Substitutions in an antibody Fv directed at a DUF559 protein

The target is a DUF559 domain-containing protein from Alphaproteobacteria, possibly just one domain of it. The site centres on its C-terminal helix and the short tail that follows.

Target sequence: MPRQRPPDPPVTRARRLRQSASYPETRAWQTLRRLRAHGFPVRRQHPLAGYTVDFAIARARLVIEVDGPAHQGETQQMEDAARDRALEARGWQVLRVDTETACDADALWALVCERLGL

Starting Fv: VH: EVQLVESGGGLVKPGGSLRLSCAASGFTLSDKAMNWVRQAPGKGLEWVGRIRPKNLGSPTDYAAPVKGRFTISRDDSKNTLYLQMNSLKSEDTAVYYCTTVRFTVSSGEPTAYWGQGTLVTVSS VL: QSVLTQPPSVSGAPGQRVTISCTGSSSNTFDIFLVYWYQQLPGTAPKLIIYGSKRPPSGVPDRFSASKSGPSASLAITGLQAEDEADYYCQSLDLSLGSPGVFGTGTKVTVL

A model of the two together, with the target as the first chain:
């Protein structure tokens, strides 16, 4: 009986799913990195308070998180709330954006400029 | 429901002073950049100044024609924005609006809120 | 000193298309030139109707559209109706244009 080719390893499938989920973060980065020219350097994938945040603007103590479809579940929302409370306890504000906003340079720029008082 | 309500406008002689109020409801005013915008009769919109959020230290910025004469402040306990106008000139005659743009945490769509405006007339 | 220039007036018959330009004097690329568009009916406060190059949000008729190219943004109204007669202002979100919150010079739309 010939051995069936195994399905993709779980790691390879998980990597493809993570890469698919990271596309909105990549699009958001292309918008947010422009803030450096206006006095607000942005750090990507920044360690903070025991977490890794998608984007941090230290000058404004602002964290920006891109919420993908996986952030819609009740369990994930409770974990996000605990994370946000921990960051807020350290004096950071958390701005969560959905994937449509993250991928829309005009919308994201308008939103972040509003938060920065620019 | 978000509302902004301006008050305190009126007739004042050149060199006089007025304080405008903008009472906010439906959101915490100190969390937002708040703007004053004016419109002289029959003219366009003119940005006057702003106060930025409390967590950034509440910095203020002013348009050149009013800098040094106008002061923006906020009373967090009353959720109210103020514009103190000193050394008023005839060219300060306008309807004055307070305004903000809001984004909810769940929306990439902005909403602009404007008050109804309050008229300031500077005339001898 | 940055100025957002709009034509003083545009006009059209009902059903026609009108466009309103908003041009900055900035040398920056168009991908950071972003404006809000406001409609002001006589005797009322301005209302935000659209921004960027997006379709209008819920509650704004589909006949309003916005676009941008280089240092210019444009508002278009198709299928022009009597209730569109108003003053229209752009307001820049582009920090390179100087003072935050700069408004365009304004455009009166007249429906013939």
């Amino acid at each position: 009986m010939p051995r069936q080719r195994p399905p993709d390893p779980p790691v390879t499938r998980a990597r493809r799913l993570r890469q698919s989920a990271s596309y909105p973060e990549t699009r958001a980065w292309q918008t947010l990195r422009r803030l450096r020219a206006h006095g607000f350097p942005v750090r990507r994938q920044h360690p903070l308070a025991g977490y890794t945040v998608d984007f941090a603007i230290a000058r404004a103590r602002l964290v920006i998180e891109v919420d993908g479809p996986a952030h819609q579940g009740e369990t994930q929302q409770m974990e996000d709330a605990a994370r946000d409370r921990a960051l807020e306890a350290r004096g950071w504000q958390v701005l969560r954006v959905d994937t449509e906003t993250a991928c829309d340079a005009d919308a994201l720029w308008a939103l972040v400029c509003e938060r920065l008082g620019l | 429901e978000v509302q902004l309500v301006e008050s305190g406008g009126g007739l004042v002689k050149p060199g006089g002073s007025l304080r405008l109020s903008c009472a906010a409801s439906g959101f915490t005013l100190s969390d937002k950049a708040m703007n004053w915008v004016r419109q002289a009769p029959g003219k366009g919109l003119e940005w006057v100044g702003r106060i930025r959020p409390k967590n950034l230290g509440s910095p203020t910025d002013y348009a050149a024609p009013v800098k040094g004469r106008f002061t923006i402040s906020r009373d967090d306990s009353k959720n109210t924005l103020y514009l103190q106008m000193n050394s008023l000139k005839s060219e300060d005659t306008a309807v004055y609006y307070c305004t903000t743009v809001r984004f909810t945490v769940s929306s990439g769509e902005p909403t602009a809120y404007w008050g109804q405006g309050t008229l300031v007339t500077v005339s001898s | 000193q940055s100025v957002l220039t709009q034509p003083p007036s545009v006009s059209g018959a009902p059903g026609q298309r009108v466009t309103i330009s908003c041009t900055g004097s900035s040398s920056n690329t168009f991908d950071i030139f972003l404006v809000y568009w406001y409609q002001q009916l006589p005797g009322t406060a301005p209302k935000l109707i659209i921004y960027g190059s997006k379709r209008p949000p819920s509650g704004v008729p589909d006949r309003f559209s916005a676009s941008k190219s280089g240092p210019s943004a444009s508002l278009a109204i198709t299928g022009l109706q009597a209730e569109d007669e108003a003053d229209y202002y752009c307001q820049s979100l582009d920090l390179s244009l100087g003072s935050p919150g700069v408004f365009g010079t304004g455009t009166k739309v007249t429906v013939l």

Antibody residues carry H: or L: for the heavy or light chain, and target residues have no prefix. Numbering runs sequentially along each chain, without an antibody scheme. All structures and binding effects here are computed, not measured.

At the start, H:F103 in CDR-H3 lies against A110, L111 and E114, while the other heavy-chain loops meet the tail around G117. The light chain forms salt bridges with R34, D104 and D106. Each round is compared with the baseline, the best design so far.

1. H:R52V/L:D31L replaces an arginine resting on G117 and the aspartate paired with R34. Predicted binding is sharply reduced. The variant cannot be placed reliably on the target, so contacts offer no explanation. Losing the salt bridge may matter, but neither substitution is isolated.

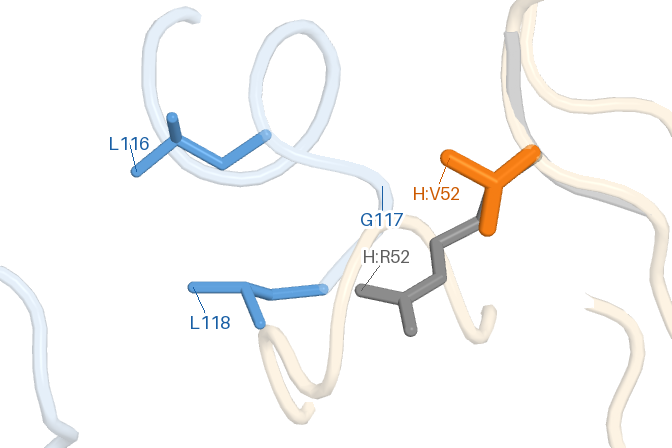
H:R52V laid onto the baseline pose near L116, G117 and L118, with the old side chain gray, the new one orange and target residues blue. These views use one predicted model apiece and draw its polar contacts as dashes; the description keeps to bonds found in a majority of the models.

2. H:G108R changes a CDR-H3 glycine that has no lasting contact with the target. Predicted binding is greatly improved, and this becomes the baseline. The arginine forms salt bridges with D98 and E100 and a hydrogen bond to T101, while packing along the helix increases. Giving this acidic patch a positive partner probably drives the gain.

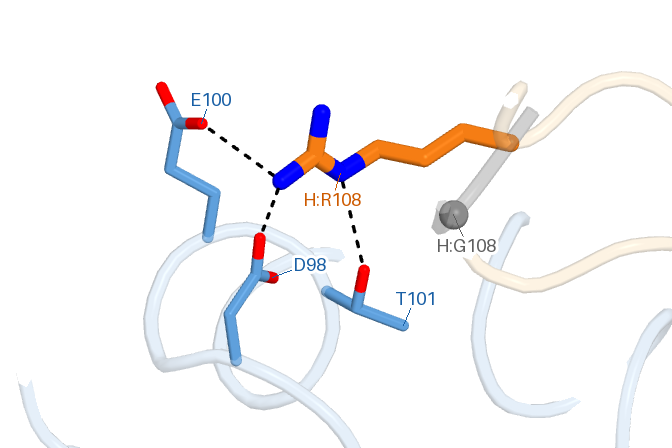
H:G108R with D98, E100 and T101.

3. H:A33Y enlarges the CDR-H1 alanine that sits against G117. The substitution is predicted to be damaging and is dropped. Tyrosine also reaches E114, but H:F103 loses its own contact there and its backbone hydrogen bond to R115, suggesting that the rings compete for room.

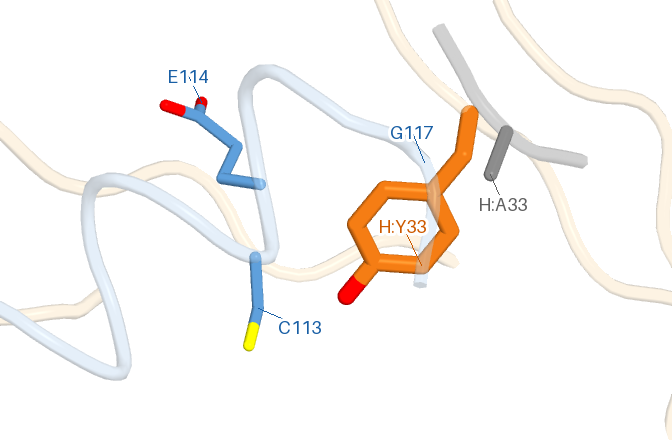
H:A33Y with C113, E114 and G117.

4. H:N55R/H:F103Y alters a CDR-H2 asparagine grazing A60 and Q93, and the phenylalanine covering A107, A110, L111 and E114. The pair is predicted to be advantageous, and both are kept. H:R55 hydrogen-bonds to the backbone of A60 and R61, while H:Y103 retains the ring's packing and adds hydrogen bonds with A107 and E114. Either could account for the gain.

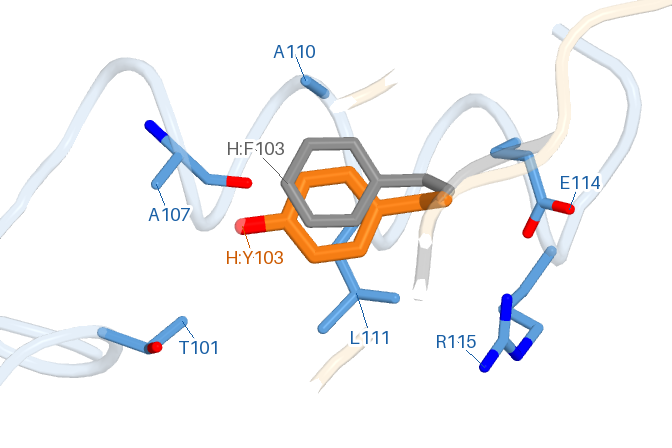
H:F103Y with T101, A107, A110, L111, E114 and R115.

5. L:K54R/L:S96L changes a lysine that pairs with D104 and touches D106, plus a serine at the edge of H38. Predicted binding is essentially unchanged, so the baseline stays. Arginine bridges both aspartates, and leucine still only brushes H38. Lysine probably supplies enough positive charge already.

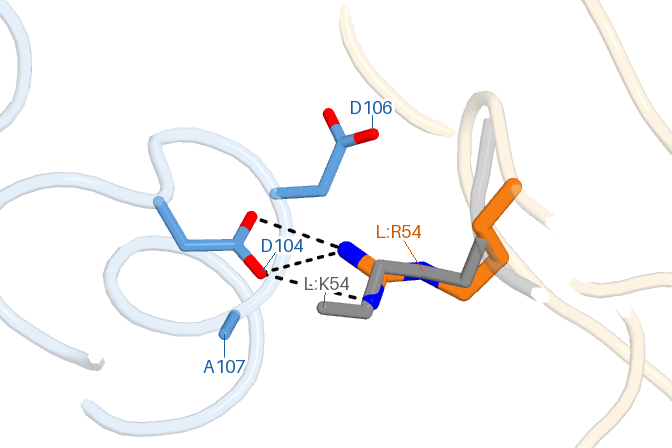
L:K54R with D104, D106 and A107.

6. H:V101E/H:P110L replaces two CDR-H3 residues, a valine just reaching E114 and a proline with no regular partner. Predicted binding is reduced, and neither is kept. The Fv shifts, with H:L110 settling on A110, L111 and E114 as H:Y103 leaves A107 and A110. The new glutamate finds no stable contact and may be repelled by E114.

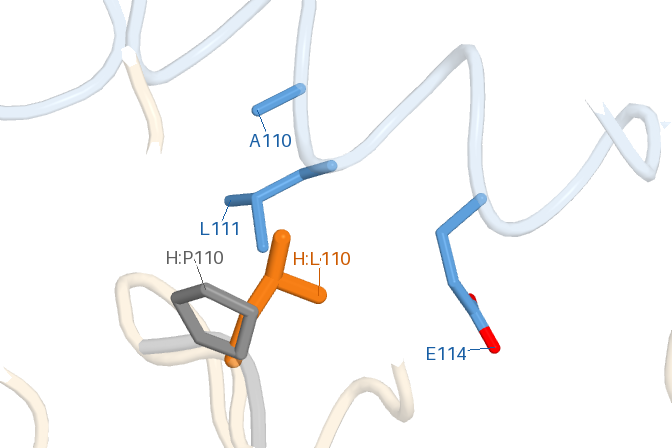
H:P110L with A110, L111 and E114, the baseline Fv laid onto the variant's pose.

7. L:L93G removes a CDR-L3 side chain that only skims W109 and C113. This is predicted to be severely damaging, so leucine stays. Glycine makes no lasting contact, and distant interactions rearrange, with H:R50 losing its hydrogen bond to G117 and H:R55 its bond to R61. The leucine may support the shape of the combining site.

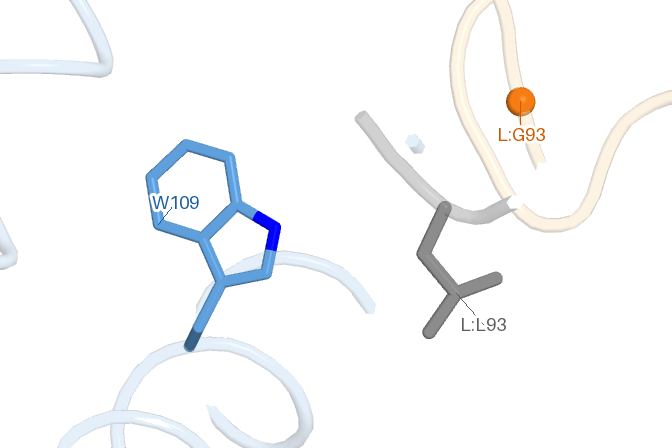
L:L93G with W109.

8. H:Y103F/H:P110V removes the hydroxyl from the tyrosine bonded to the A107 backbone and replaces the unengaged proline. Predicted binding is improved, giving a new baseline. Phenylalanine keeps the packing without the hydrogen bonds, and valine lightly touches A110. H:V101 now packs against E114, and H:R108 against T101 and A107. CDR-H3 may seat better, though the credit cannot be divided, and the hydroxyl appears dispensable.

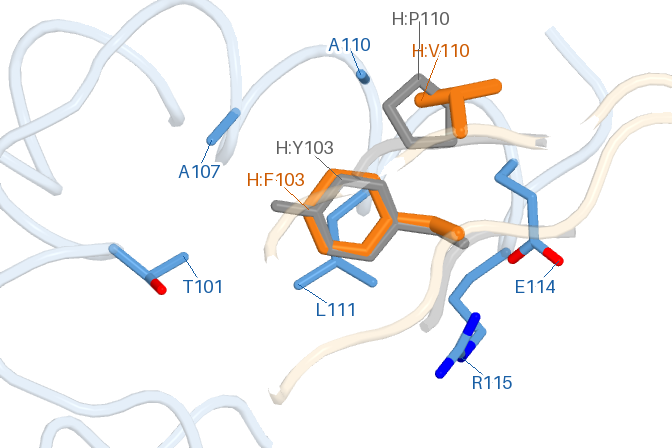
H:Y103F/H:P110V with T101, A107, A110, L111, E114 and R115.

9. L:L34I swaps the CDR-L1 leucine lying on D106, W109 and A110 for its isomer. The change is predicted to be damaging and is set aside. Isoleucine touches the same residues, but L:Y51 loses D106 and A107. Branching nearer the backbone may disturb a close fit.

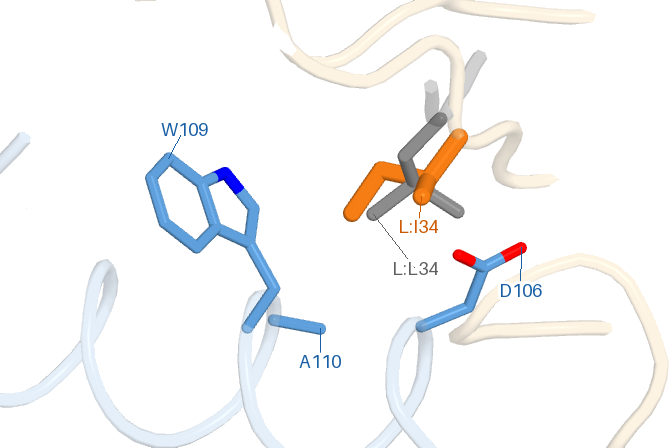
L:L34I with D106, W109 and A110.

10. H:R55G/H:V101P replaces the arginine bonded to A60 and R61 and the valine against E114. Predicted binding is greatly reduced, and the baseline stands. Neither new residue engages the target, and H:F103, H:V105 and H:R108 all lose some packing. Missing hydrogen bonds and a proline-constrained CDR-H3 could both contribute.

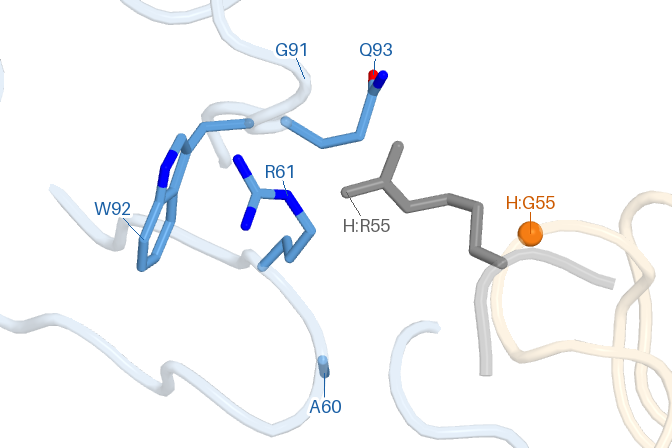
H:R55G with A60, R61, G91, W92 and Q93.

11. H:V110L lengthens the valine that grazes A110. It is predicted to be tolerated, without a gain, so valine remains. Leucine makes the same marginal contact, suggesting spare room here. That points to H:V101E as the likelier problem in round 6, although the background differed.

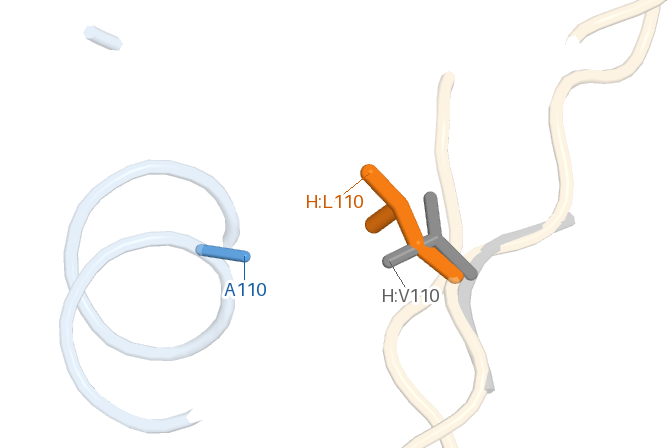
H:V110L with A110.

12. H:R108S/L:K54R changes the arginine paired with D98 and E100 and the lysine paired with D104. With predicted binding reduced, the pair is discarded. Serine still hydrogen-bonds to T101 but cannot form the salt bridges, while L:R54 keeps D104. Since L:K54R appeared harmless in round 5, losing H:R108 is the probable cause.

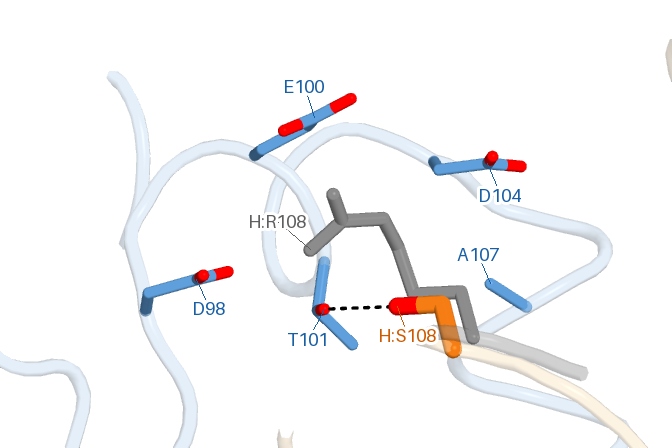
H:R108S with D98, E100, T101, D104 and A107.

13. H:A33T/H:R55D alters the alanine on G117 and the arginine at A60 and R61. Together they are predicted to be strongly damaging, and neither is retained. Threonine gains a hydrogen bond to the G117 backbone and aspartate one to Q93, but the arginine's bonds vanish and helix packing thins. Aspartate cannot donate to backbone carbonyls, a plausible cause, though extra bulk at H:33 may also count.

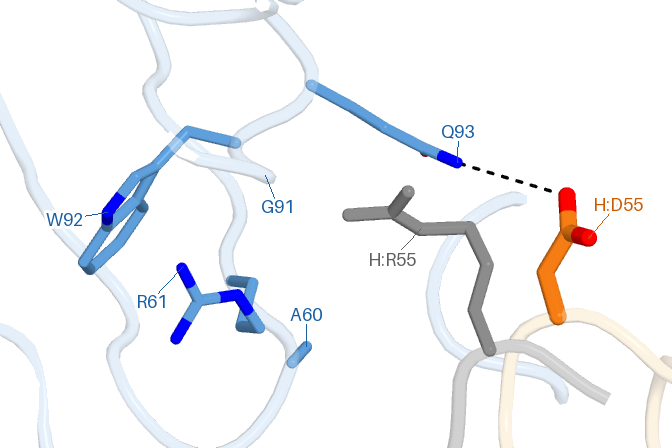
H:R55D with A60, R61, G91, W92 and Q93.

14. L:L34N puts an amide in place of the leucine on D106, W109 and A110. Predicted binding is reduced, so leucine is retained. Asparagine hydrogen-bonds to the D106 backbone and still touches W109, but gives up A110, and L:Y51 loses A107. Taken with round 9, this suggests that both leucine's shape and its nonpolar surface matter.

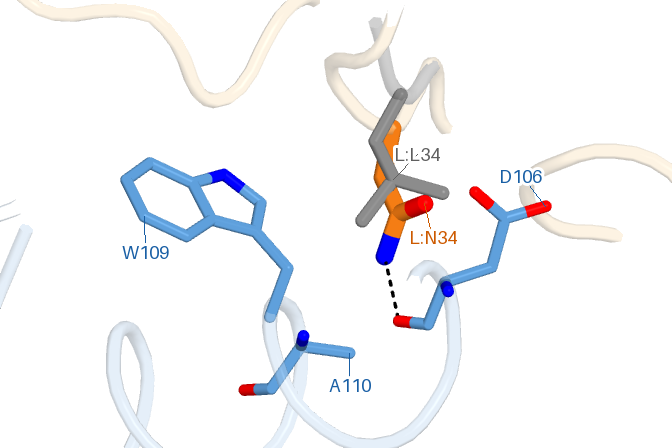
L:L34N with D106, W109 and A110.

15. H:R52V/L:F33W changes the arginine against G117 and a CDR-L1 phenylalanine with no consistent contact. The pair leaves predicted binding about unchanged and is not adopted. Valine only brushes L116 and G117, while tryptophan reaches R34 and W109. A gain may offset a loss, or both may be neutral, which would implicate L:D31L in round 1.

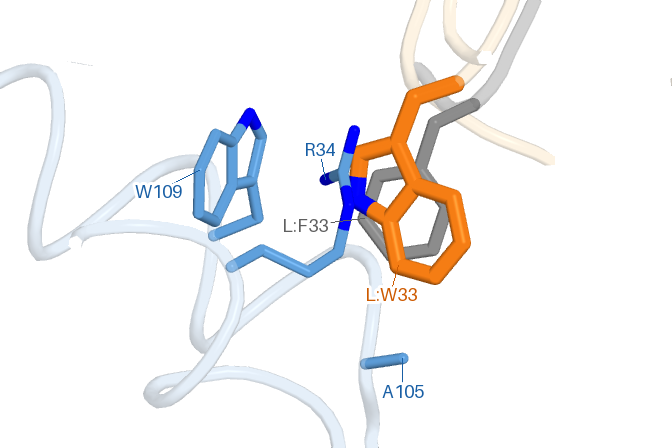
L:F33W with R34, A105 and W109.

16. H:R55S/L:G52H shortens the arginine bonded to A60 and R61 and adds a ring to a CDR-L2 glycine just touching D106. The combination is predicted to be highly damaging, and the baseline holds. Serine makes no stable contact, and histidine lies on D106 while L:Y51 loses D106 and A107. Lost hydrogen bonds and crowding are both plausible causes.

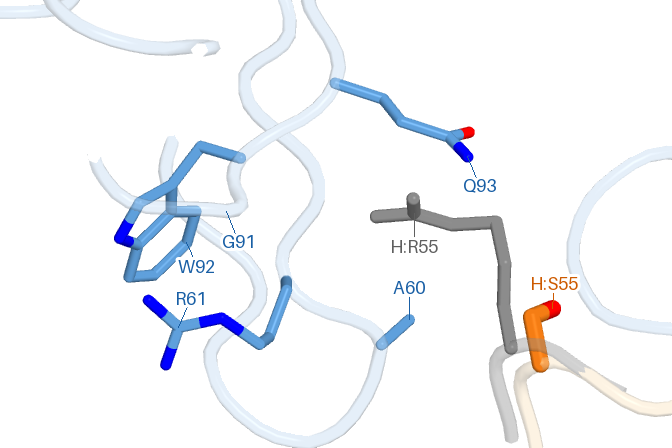
H:R55S with A60, R61, G91, W92 and Q93.

The best design comes from round 8 and carries H:N55R/H:G108R/H:P110V, with H:F103 restored and the light chain unaltered. Its predicted binding is greatly improved over the start, and its interface is modelled with confidence.

Final Fv: VH: EVQLVESGGGLVKPGGSLRLSCAASGFTLSDKAMNWVRQAPGKGLEWVGRIRPKRLGSPTDYAAPVKGRFTISRDDSKNTLYLQMNSLKSEDTAVYYCTTVRFTVSSREVTAYWGQGTLVTVSS VL: QSVLTQPPSVSGAPGQRVTISCTGSSSNTFDIFLVYWYQQLPGTAPKLIIYGSKRPPSGVPDRFSASKSGPSASLAITGLQAEDEADYYCQSLDLSLGSPGVFGTGTKVTVL

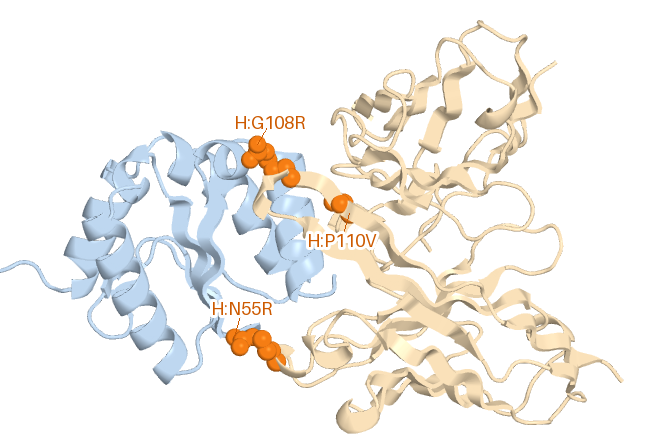
The final complex, with the target pale blue, the Fv pale orange and side chains that differ from the start as orange spheres.

The predictions favor a nonpolar centre on the C-terminal helix, flanked by long basic side chains. The centre uses an aromatic ring at H:103 over A107, A110, L111 and E114, supported by H:V101, H:V105 and L:Y51, with leucine preferred at L:34. Arginine at H:108 suits the acidic D98 and E100 and gives the clearest single gain. Arginine at H:55 reaches the backbone of A60 and R61, and every variant that removes it has much lower predicted binding, though each also carries a second substitution.

The predictions also favor keeping leucine at L:93, despite its modest contacts, and alanine at H:33. They accept valine or leucine at H:110, and apparently lysine or arginine at L:54 opposite D104. They argue against bulk at H:33 and, less certainly, against glutamate or proline at H:101, leucine at L:31 and histidine at L:52. New contacts tend not to help predicted binding when they cost existing packing along the helix.